Reviewing a minibinder for phosphoribosylglycinamide formyltransferase

An arginine on one of the target's helices is the most distinctive residue of this site: the starting binder surrounds it with both tryptophan rings and acidic side chains. The target is bacterial phosphoribosylglycinamide formyltransferase, possibly a single domain of it. All structures and binding effects here are computed predictions, with no experimental measurement behind them.

Target sequence: MEAILRQIAAGCLSARAVVVLSDNPDAPGLEKAREYGVPALALPPEEYPSRLDHEAAMAQVLRERGAELVCLAGYLRLLKGPLLEAFPGRILNVHPSLLPAFPGLRAQRQALAHGVKVAGATVHFVDAGMDSGPIVLQAPVPVLEDDDEERLAARILAEEHRLYPLAIQLYAEGRLRLEGRRGRNL

Starting binder, 65 residues: QRRDFGSDDGRPNIVILIQDILYWAYILHRWYRRGLLDDEEDIRELRAYEEYFPDDEEYRELLRR

Predicted starting complex, target first:
């Protein structure tokens, strides 16, 4: 999240951040967003009778704020419909693996356990599946012989911070296309 | 090509959605216990989180609430 906001503030990313939204009112990212002058809101799921009602409320807040592109950060929950229906082809996520390898939780741990020598990060569009939407950008990251999960995650995170703003910039320039399951950079 | 974006200067309006995954796992657990989580996909998601976080002290503290 901060990497995106920092590049907007520096004039390097041609986007306007209209809101940062969290499920947890105590999320540190909300205060960080306020430091960048971005409205920060929480919609605690406890205040809603169901998962679908919560997701619909999120979609409504984003519509009221005029959101056009949704950028997921730290997001692993499956989207159940209301957000997907509200923002078709307009939801991005970054995942700490070279998809389709190592989907889901703790991708860095999966990579280490398998013994790969090259890991990476992927920015992709989100559909109803886990880590399965069309790929926008990928970057390889070496796995060092003495890596643990934390060291590998930090090296991958540096590439996520580079890739995510770049993907948003391509979107802003009208350079992202979906051709079936392929994300094209023009 | 994309058509005009809705901002005043033609830049796209973006939003950032942040998830606290431990908090979300706790919420799914609470909904399940209250009979509000009956979709098999949702239950599988909850069980996946419980497999990955069984010893996380922050998660266990949330479950005690």
């Amino acid at each position: 999240m901060e990497a995106i906001l920092r590049q907007i503030a520096a004039g390097c990313l041609s986007a306007r951040a209209v809101v940062v939204l969290s499920d947890n009112p105590d999320a540190p990212g909300l205060e960080k967003a306020r430091e960048y002058g971005v409205p920060a809101l929480a919609l605690p799921p406890e205040e809603y009778p169901s998962r679908l009602d919560h997701e619909a409320a999120m979609a409504q807040v984003l519509r009221e704020r005029g959101a056009e592109l949704v950028c997921l950060a730290g997001y692993l929950r499956l989207l159940k419909g209301p957000l997907l229906e509200a923002f078709p082809g307009r939801i991005l996520n970054v995942h700490p693996s070279l998809l389709p390898a190592f989907p889901g939780l703790r991708a860095q741990r999966q990579a280490l356990a398998h013994g790969v020598k090259v890991a990476g990060a992927t920015v992709h569009f989100v559909d109803a599946g886990m880590d399965s939407g069309p790929i926008v950008l990928q970057a390889p990251v070496p796995v060092l012989e003495d890596d643990d999960e934390e060291r590998l995650a930090a090296r991958i995170l540096a590439e996520e911070h580079r890739l995510y703003p770049l993907a948003i910039q391509l979107y802003a320039e009208g350079r992202l296309r979906l051709e079936g399951r392929r994300g094209r950079n023009l | 090509q994309r058509r005009d974006f809705g901002s005043d200067d033609g830049r796209p309006n973006i939003v950032i959605l942040i998830q606290d995954i431990l908090y979300w796992a706790y919420i799914l657990h609470r909904w399940y216990r209250r009979g509000l989580l009956d979709d098999e996909e949702d239950i599988r998601e909850l069980r996946a989180y419980e497999e990955y976080f069984p010893d996380d002290e922050e998660y266990r503290e949330l479950l005690r609430r």

The binder's strand runs between target strands, hydrogen bonding to both backbones. Its first helix lies over target Pro45 and Glu46, and its second reaches that arginine, Arg51, along with Lys80 and Arg106. Each variant is built on the baseline, the best design up to that point. Replacements are always in the binder, and the residues they touch are the target's.

The first variant changes leucine 17 to alanine. This strand leucine sits among target Leu21, Leu62, Val70, Leu72 and Tyr75. Predicted affinity stays level. Alanine keeps only Tyr75 and the backbone hydrogen bonds to Cys71 and Ala73. The tolerance suggests that backbone pairing matters more here than filling the hydrophobic pocket.

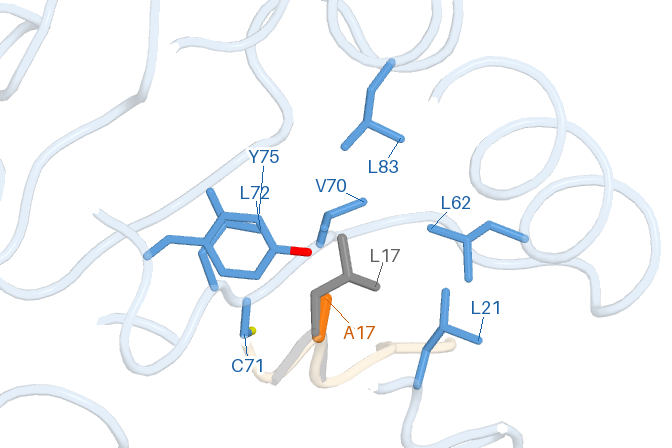
Leucine 17 to alanine near target Leu21, Leu62 and Tyr75, with the old side chain gray, the new one orange and target residues blue. The close-ups each come from a single predicted structure, whose polar contacts are dashed; the text counts only contacts that most of the models share.

Next comes tyrosine 49 to leucine, in the second helix, where the ring rests against target Leu105. With leucine in place, the binder is predicted to match the baseline. Leucine reaches Leu105 too, so a nonpolar side chain may be enough.

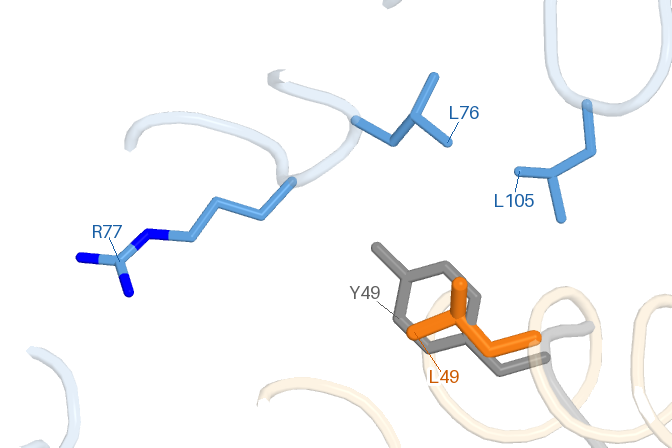
Tyrosine 49 to leucine, with target Leu76, Arg77 and Leu105.

Isoleucine 27 to asparagine alters a first-helix residue touching target Pro45 and Glu46. The prediction is a better binder, and it becomes the baseline. Asparagine touches only Pro45, but binder Tyr23 now reaches Pro25, binder Arg30 lies against Glu46, and binder Trp31 hydrogen bonds to the Tyr48 backbone. Removing a branched hydrophobic group beside the glutamate may let the helix settle more closely.

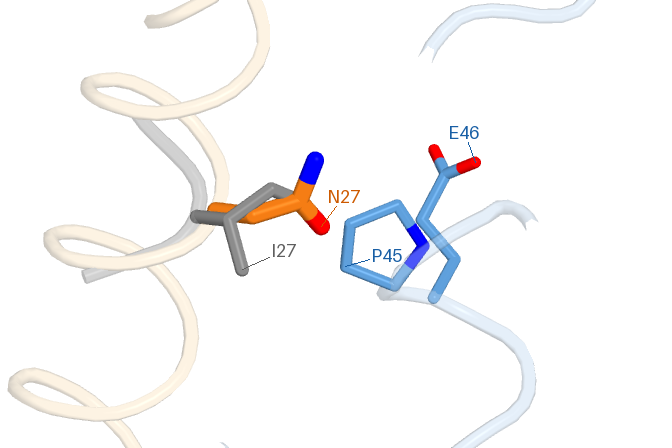
Isoleucine 27 to asparagine, with target Pro45 and Glu46.

Asparagine 13 to arginine changes a strand residue that touches target Val18 and Glu68 and hydrogen bonds to the Gly66 backbone. The variant is predicted to be neither stronger nor weaker. Arginine forms a salt bridge with Glu68 but approaches the like charge of Arg16, and binder Phe5 loses its contacts. These effects may cancel.

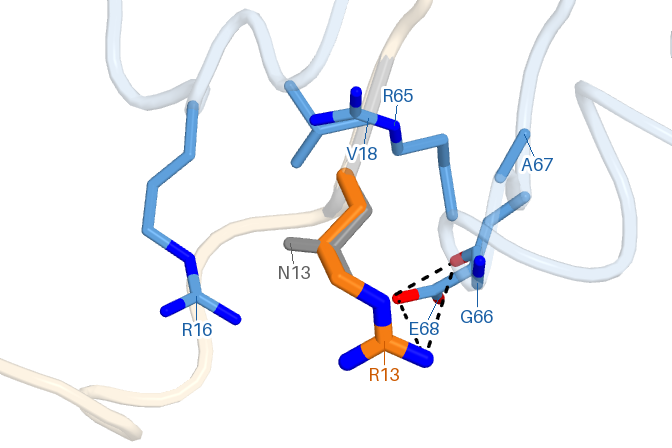
Asparagine 13 to arginine, with target Arg16, Val18, Gly66 and Glu68.

Leucine 17 to alanine returns on the Asn27 baseline, with the leucine still in its pocket around target Leu21, Leu62 and Val70. No effect on affinity is expected. Again alanine retains Tyr75 and the backbone bonds, supporting the earlier reading.

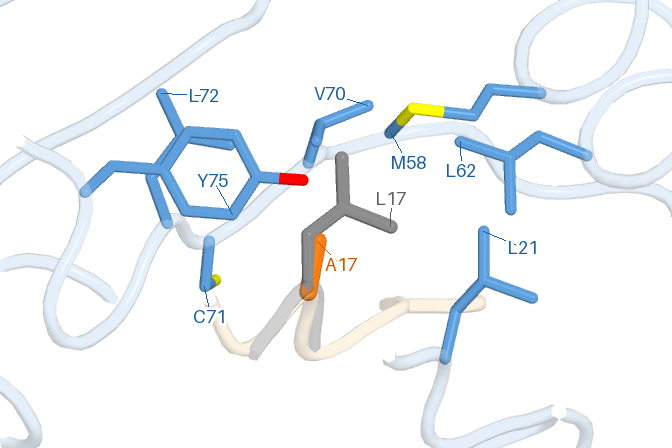
Leucine 17 to alanine, with target Leu21, Leu62, Val70 and Tyr75.

One variant combines asparagine 13 to arginine, glutamine 19 to asparagine and tyrosine 52 to glutamate. Binder Asn13 lies by target Glu68, Gln19 ends the strand against Tyr75 and Arg77, and Tyr52 touches Leu105 and Arg106. The modelled effect on binding is neutral. Binder Arg13 pairs with Glu68 and binder Glu52 with Arg106, while Asn19 loses Arg77 and binder Phe5 again disengages. Gains may offset losses, but the contributions cannot be separated.

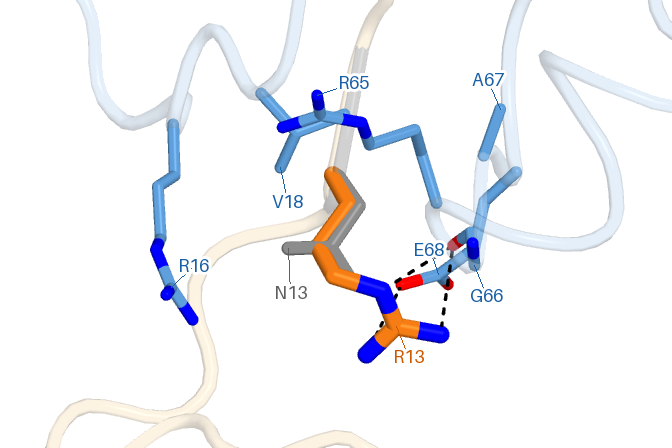
Asparagine 13 to arginine, with target Val18, Gly66 and Glu68.

Glutamine 19 to asparagine is then made alone. Besides touching target Tyr75 and Arg77, the glutamine hydrogen bonds to the backbones of Ala73 and Leu76. Computed affinity holds steady. The shorter amide keeps only Tyr75, while binder Tyr49 picks up a bond to the Leu76 backbone, perhaps compensating.

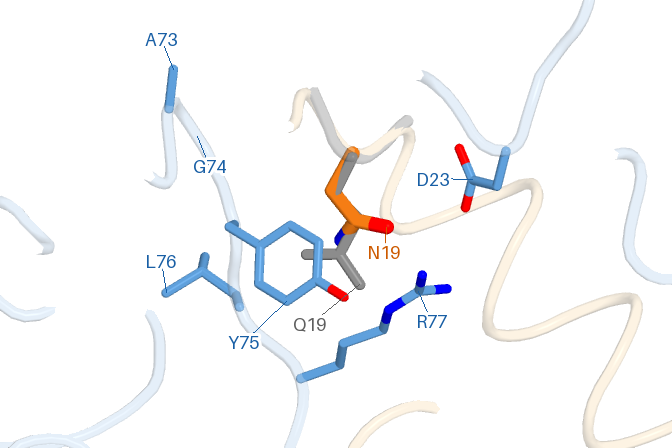
Glutamine 19 to asparagine, with target Ala73, Tyr75, Leu76 and Arg77.

Tyrosine 52 to glutamate is also made alone, replacing the ring against target Leu105 and Arg106. In the prediction, the binder performs like the baseline. Glutamate keeps those neighbors and forms salt bridges with Arg106 and Arg109. The charge suits the patch, but exposed ion pairs compete with water and may only repay the lost ring.

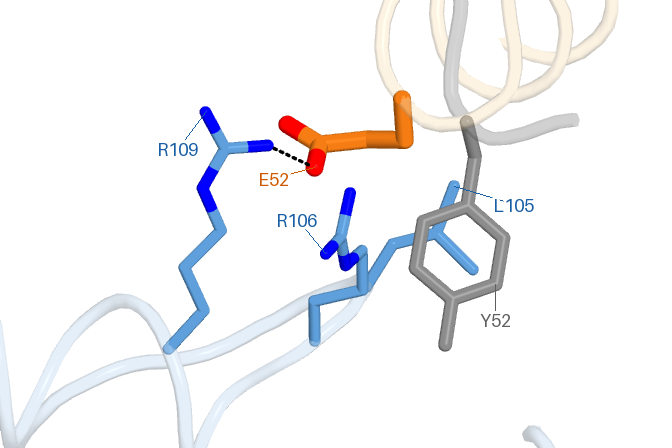
Tyrosine 52 to glutamate, with target Leu105, Arg106 and Arg109.

Valine 15 to alanine, asparagine 27 to serine and tyrosine 52 to glutamate come together. The strand valine touches target Val19, Leu62, Ala67 and Val70, the asparagine Pro45, and the tyrosine Leu105 and Arg106. The result is predicted to bind better, and all three replacements enter the baseline. Binder Ala15 keeps only its backbone bonds, Ser27 stays on Pro45, and Glu52 pairs with Arg106 and Arg109. Since the glutamate was neutral alone, the gain presumably needs at least one of the smaller residues, though none can be credited individually.

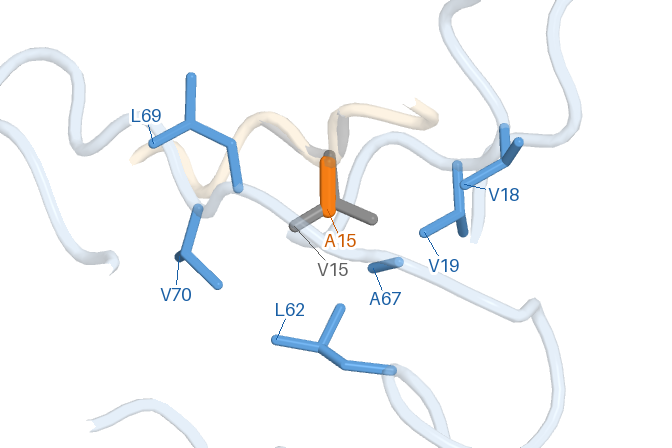
Valine 15 to alanine, with target Val19, Leu62, Ala67 and Val70.

Another variant joins serine 27 to tyrosine, arginine 34 to lysine and glutamate 52 to arginine. The serine touches target Pro45, the arginine grazes Glu46, and the glutamate pairs with Arg106 and Arg109. It is predicted to be a far weaker binder. Binder Arg52 gives up the salt bridges and brings positive charge beside Arg106. Binder Tyr27 hydrogen bonds to Glu46, which binder Tyr23 and Arg30 no longer lie against, and Lys34 has no lasting contact. Repulsion and crowding are plausible causes, but neither is isolated.

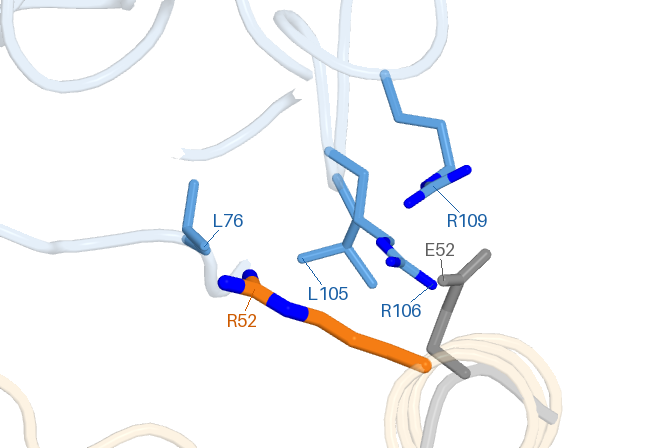
Glutamate 52 to arginine, with target Leu105, Arg106 and Arg109.

Arginine 2 to phenylalanine alters the binder's N-terminal loop, where it touches target Glu173. No change in affinity is expected. The ring finds no stable partner, suggesting that the original contact contributes little.

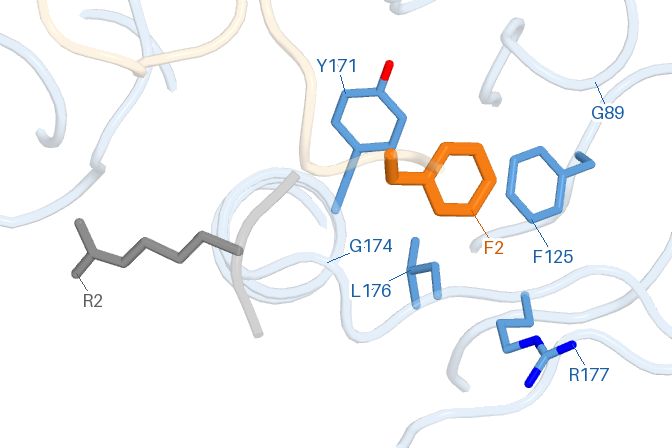
Arginine 2 to phenylalanine, with the old binder laid onto the new pose and target Phe125, Tyr171 and Gly174 shown.

Tryptophan 24 to lysine replaces a first-helix ring lying against target Pro45, Arg51 and Arg77. The predicted effect on binding is detrimental. Lysine loses those contacts and sits near the like charge of Arg51. An aromatic face can stack against proline and arginine, so lost packing and repulsion probably both contribute.

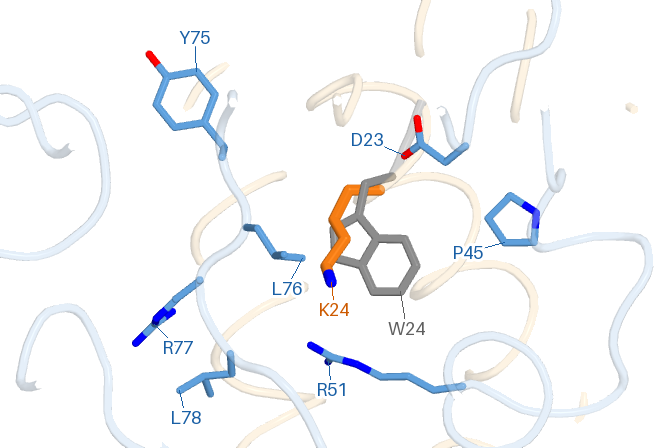
Tryptophan 24 to lysine, with target Pro45, Arg51 and Arg77.

Arginine 2 to lysine revisits the contact with target Glu173. Modelled affinity is essentially unchanged. Lysine keeps the charge yet makes no persistent contact, again suggesting a peripheral position.

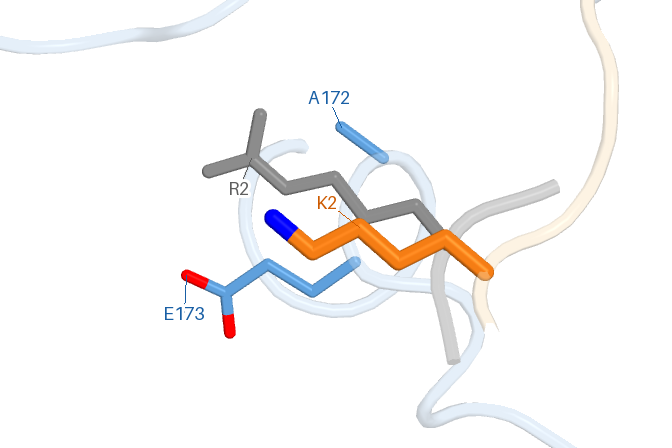
Arginine 2 to lysine, with target Ala172 and Glu173.

Proline 54 to alanine changes a loop residue after the second helix that has no regular contact with the target. With alanine in place, the binder is predicted to outbind the baseline, and the replacement is kept. Alanine also stays clear of the target, so contacts do not explain the gain. A change in the binder's own backbone is one possibility.

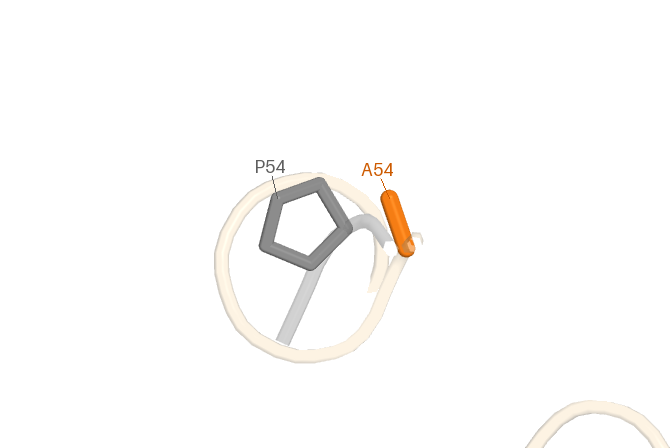
Proline 54 to alanine, with no target residue close enough to draw.

Arginine 11 to lysine affects the loop before the strand, where the arginine touches target Ser14, Ala15 and Arg16 and hydrogen bonds to the Ala15 backbone. The prediction is a neutral change. Lysine stays against Ser14 and Ala15 but loses that bond, while binder Asn13 gains one to Arg16. The loop seems able to trade contacts cheaply.

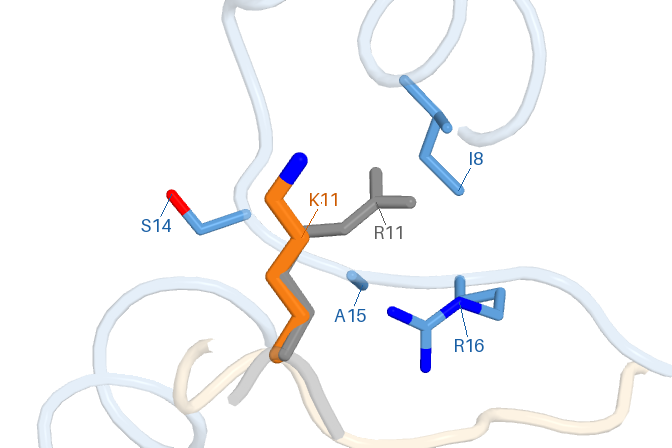
Arginine 11 to lysine, with target Ser14, Ala15 and Arg16.

Aspartate 4 to proline alters a loop residue that only brushes target Glu68. The variant is modelled as neither stronger nor weaker. Proline is just as marginal a contact, which probably explains why removing the charge matters little.

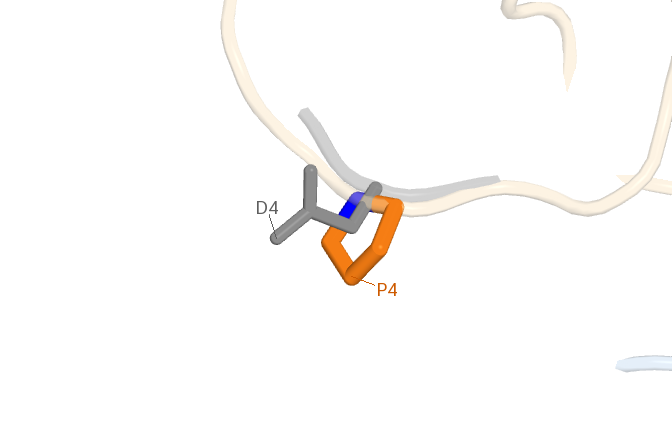
Aspartate 4 to proline, with no target residue near enough to show.

Proline 12 to methionine replaces the residue just before the strand, which touches target Ala15, Tyr171 and Ala172. No effect on affinity is predicted. Methionine trades Ala15 for Leu69 and adds a backbone bond to Ser14, while binder Phe5 loses Tyr171. Either nonpolar side chain appears to serve.

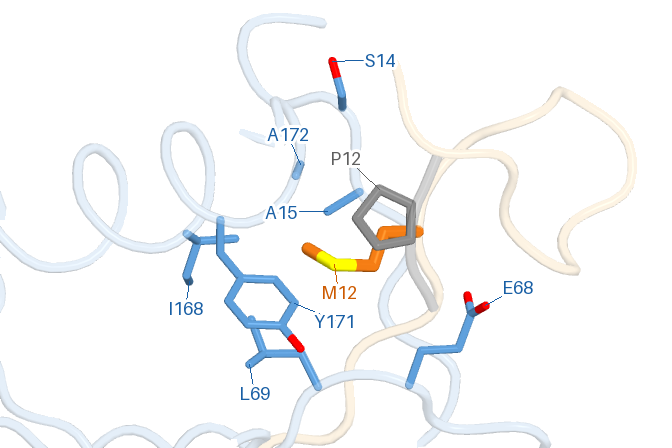
Proline 12 to methionine, with target Ser14, Leu69, Tyr171 and Ala172.

Tryptophan 24 to phenylalanine puts a smaller ring where the indole meets target Pro45, Arg51 and Arg77. The computed effect on binding is neutral. Phenylalanine keeps the same partners. Set beside the lysine variant, this suggests that an uncharged aromatic face matters more than the indole itself.

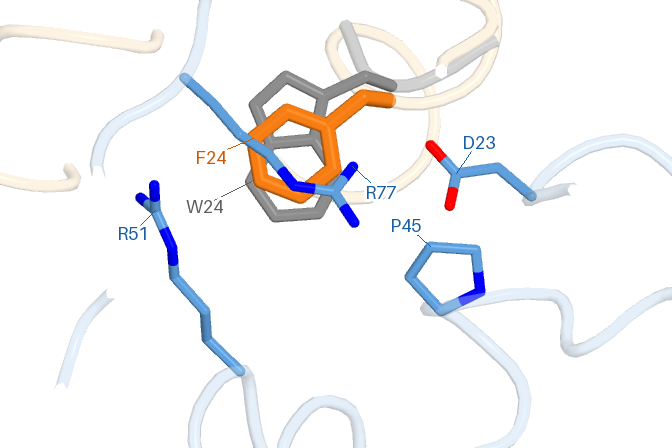
Tryptophan 24 to phenylalanine, with target Pro45, Arg51 and Arg77.

The best design overall is the Ala54 baseline, carrying valine 15 to alanine, isoleucine 27 to serine, tyrosine 52 to glutamate and proline 54 to alanine. It is predicted to bind far better than the start, and its interface is modelled with confidence.

Final binder: QRRDFGSDDGRPNIAILIQDILYWAYSLHRWYRRGLLDDEEDIRELRAYEEEFADDEEYRELLRR

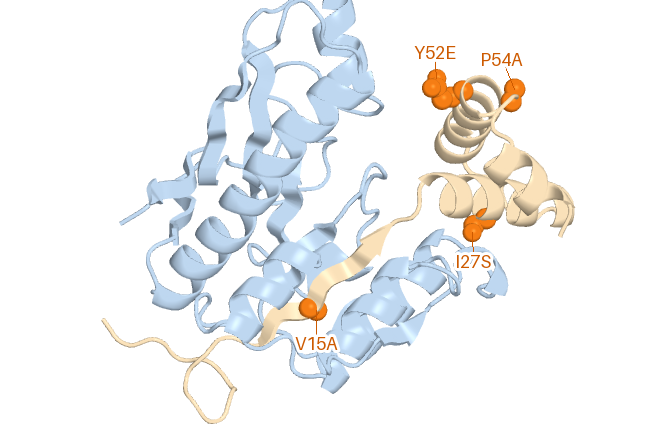
The final complex, with the target pale blue, the binder pale orange and the side chains that differ from the start as orange spheres.

For this target, the predictions favor a binder strand, residues 13 to 19, that pairs its backbone with the target's on both sides. Binder Ile14, Ile16 and Ile18 supply hydrophobic contacts, though they are untested. Positions 15 and 17 each accept alanine, but not in any variant that tests both together.

On the first helix, the predictions favor an aromatic ring at binder position 24 against target Pro45, Arg51 and Arg77, and a small polar residue at 27, flanked by binder Tyr23 and Trp31. On the second, binder Glu41, Asp42 and Glu45, also untested, meet the basic patch of target Arg51 and Lys80. Glutamate at 52 complements Arg106 and Arg109, although tyrosine does as well in a direct comparison. Alanine is preferred to proline at 54, while the N-terminal loop tolerates every replacement tried. What the predictions disfavor is lysine at 24 and, less certainly because they were changed together, positive charge at 52 and bulk at 27.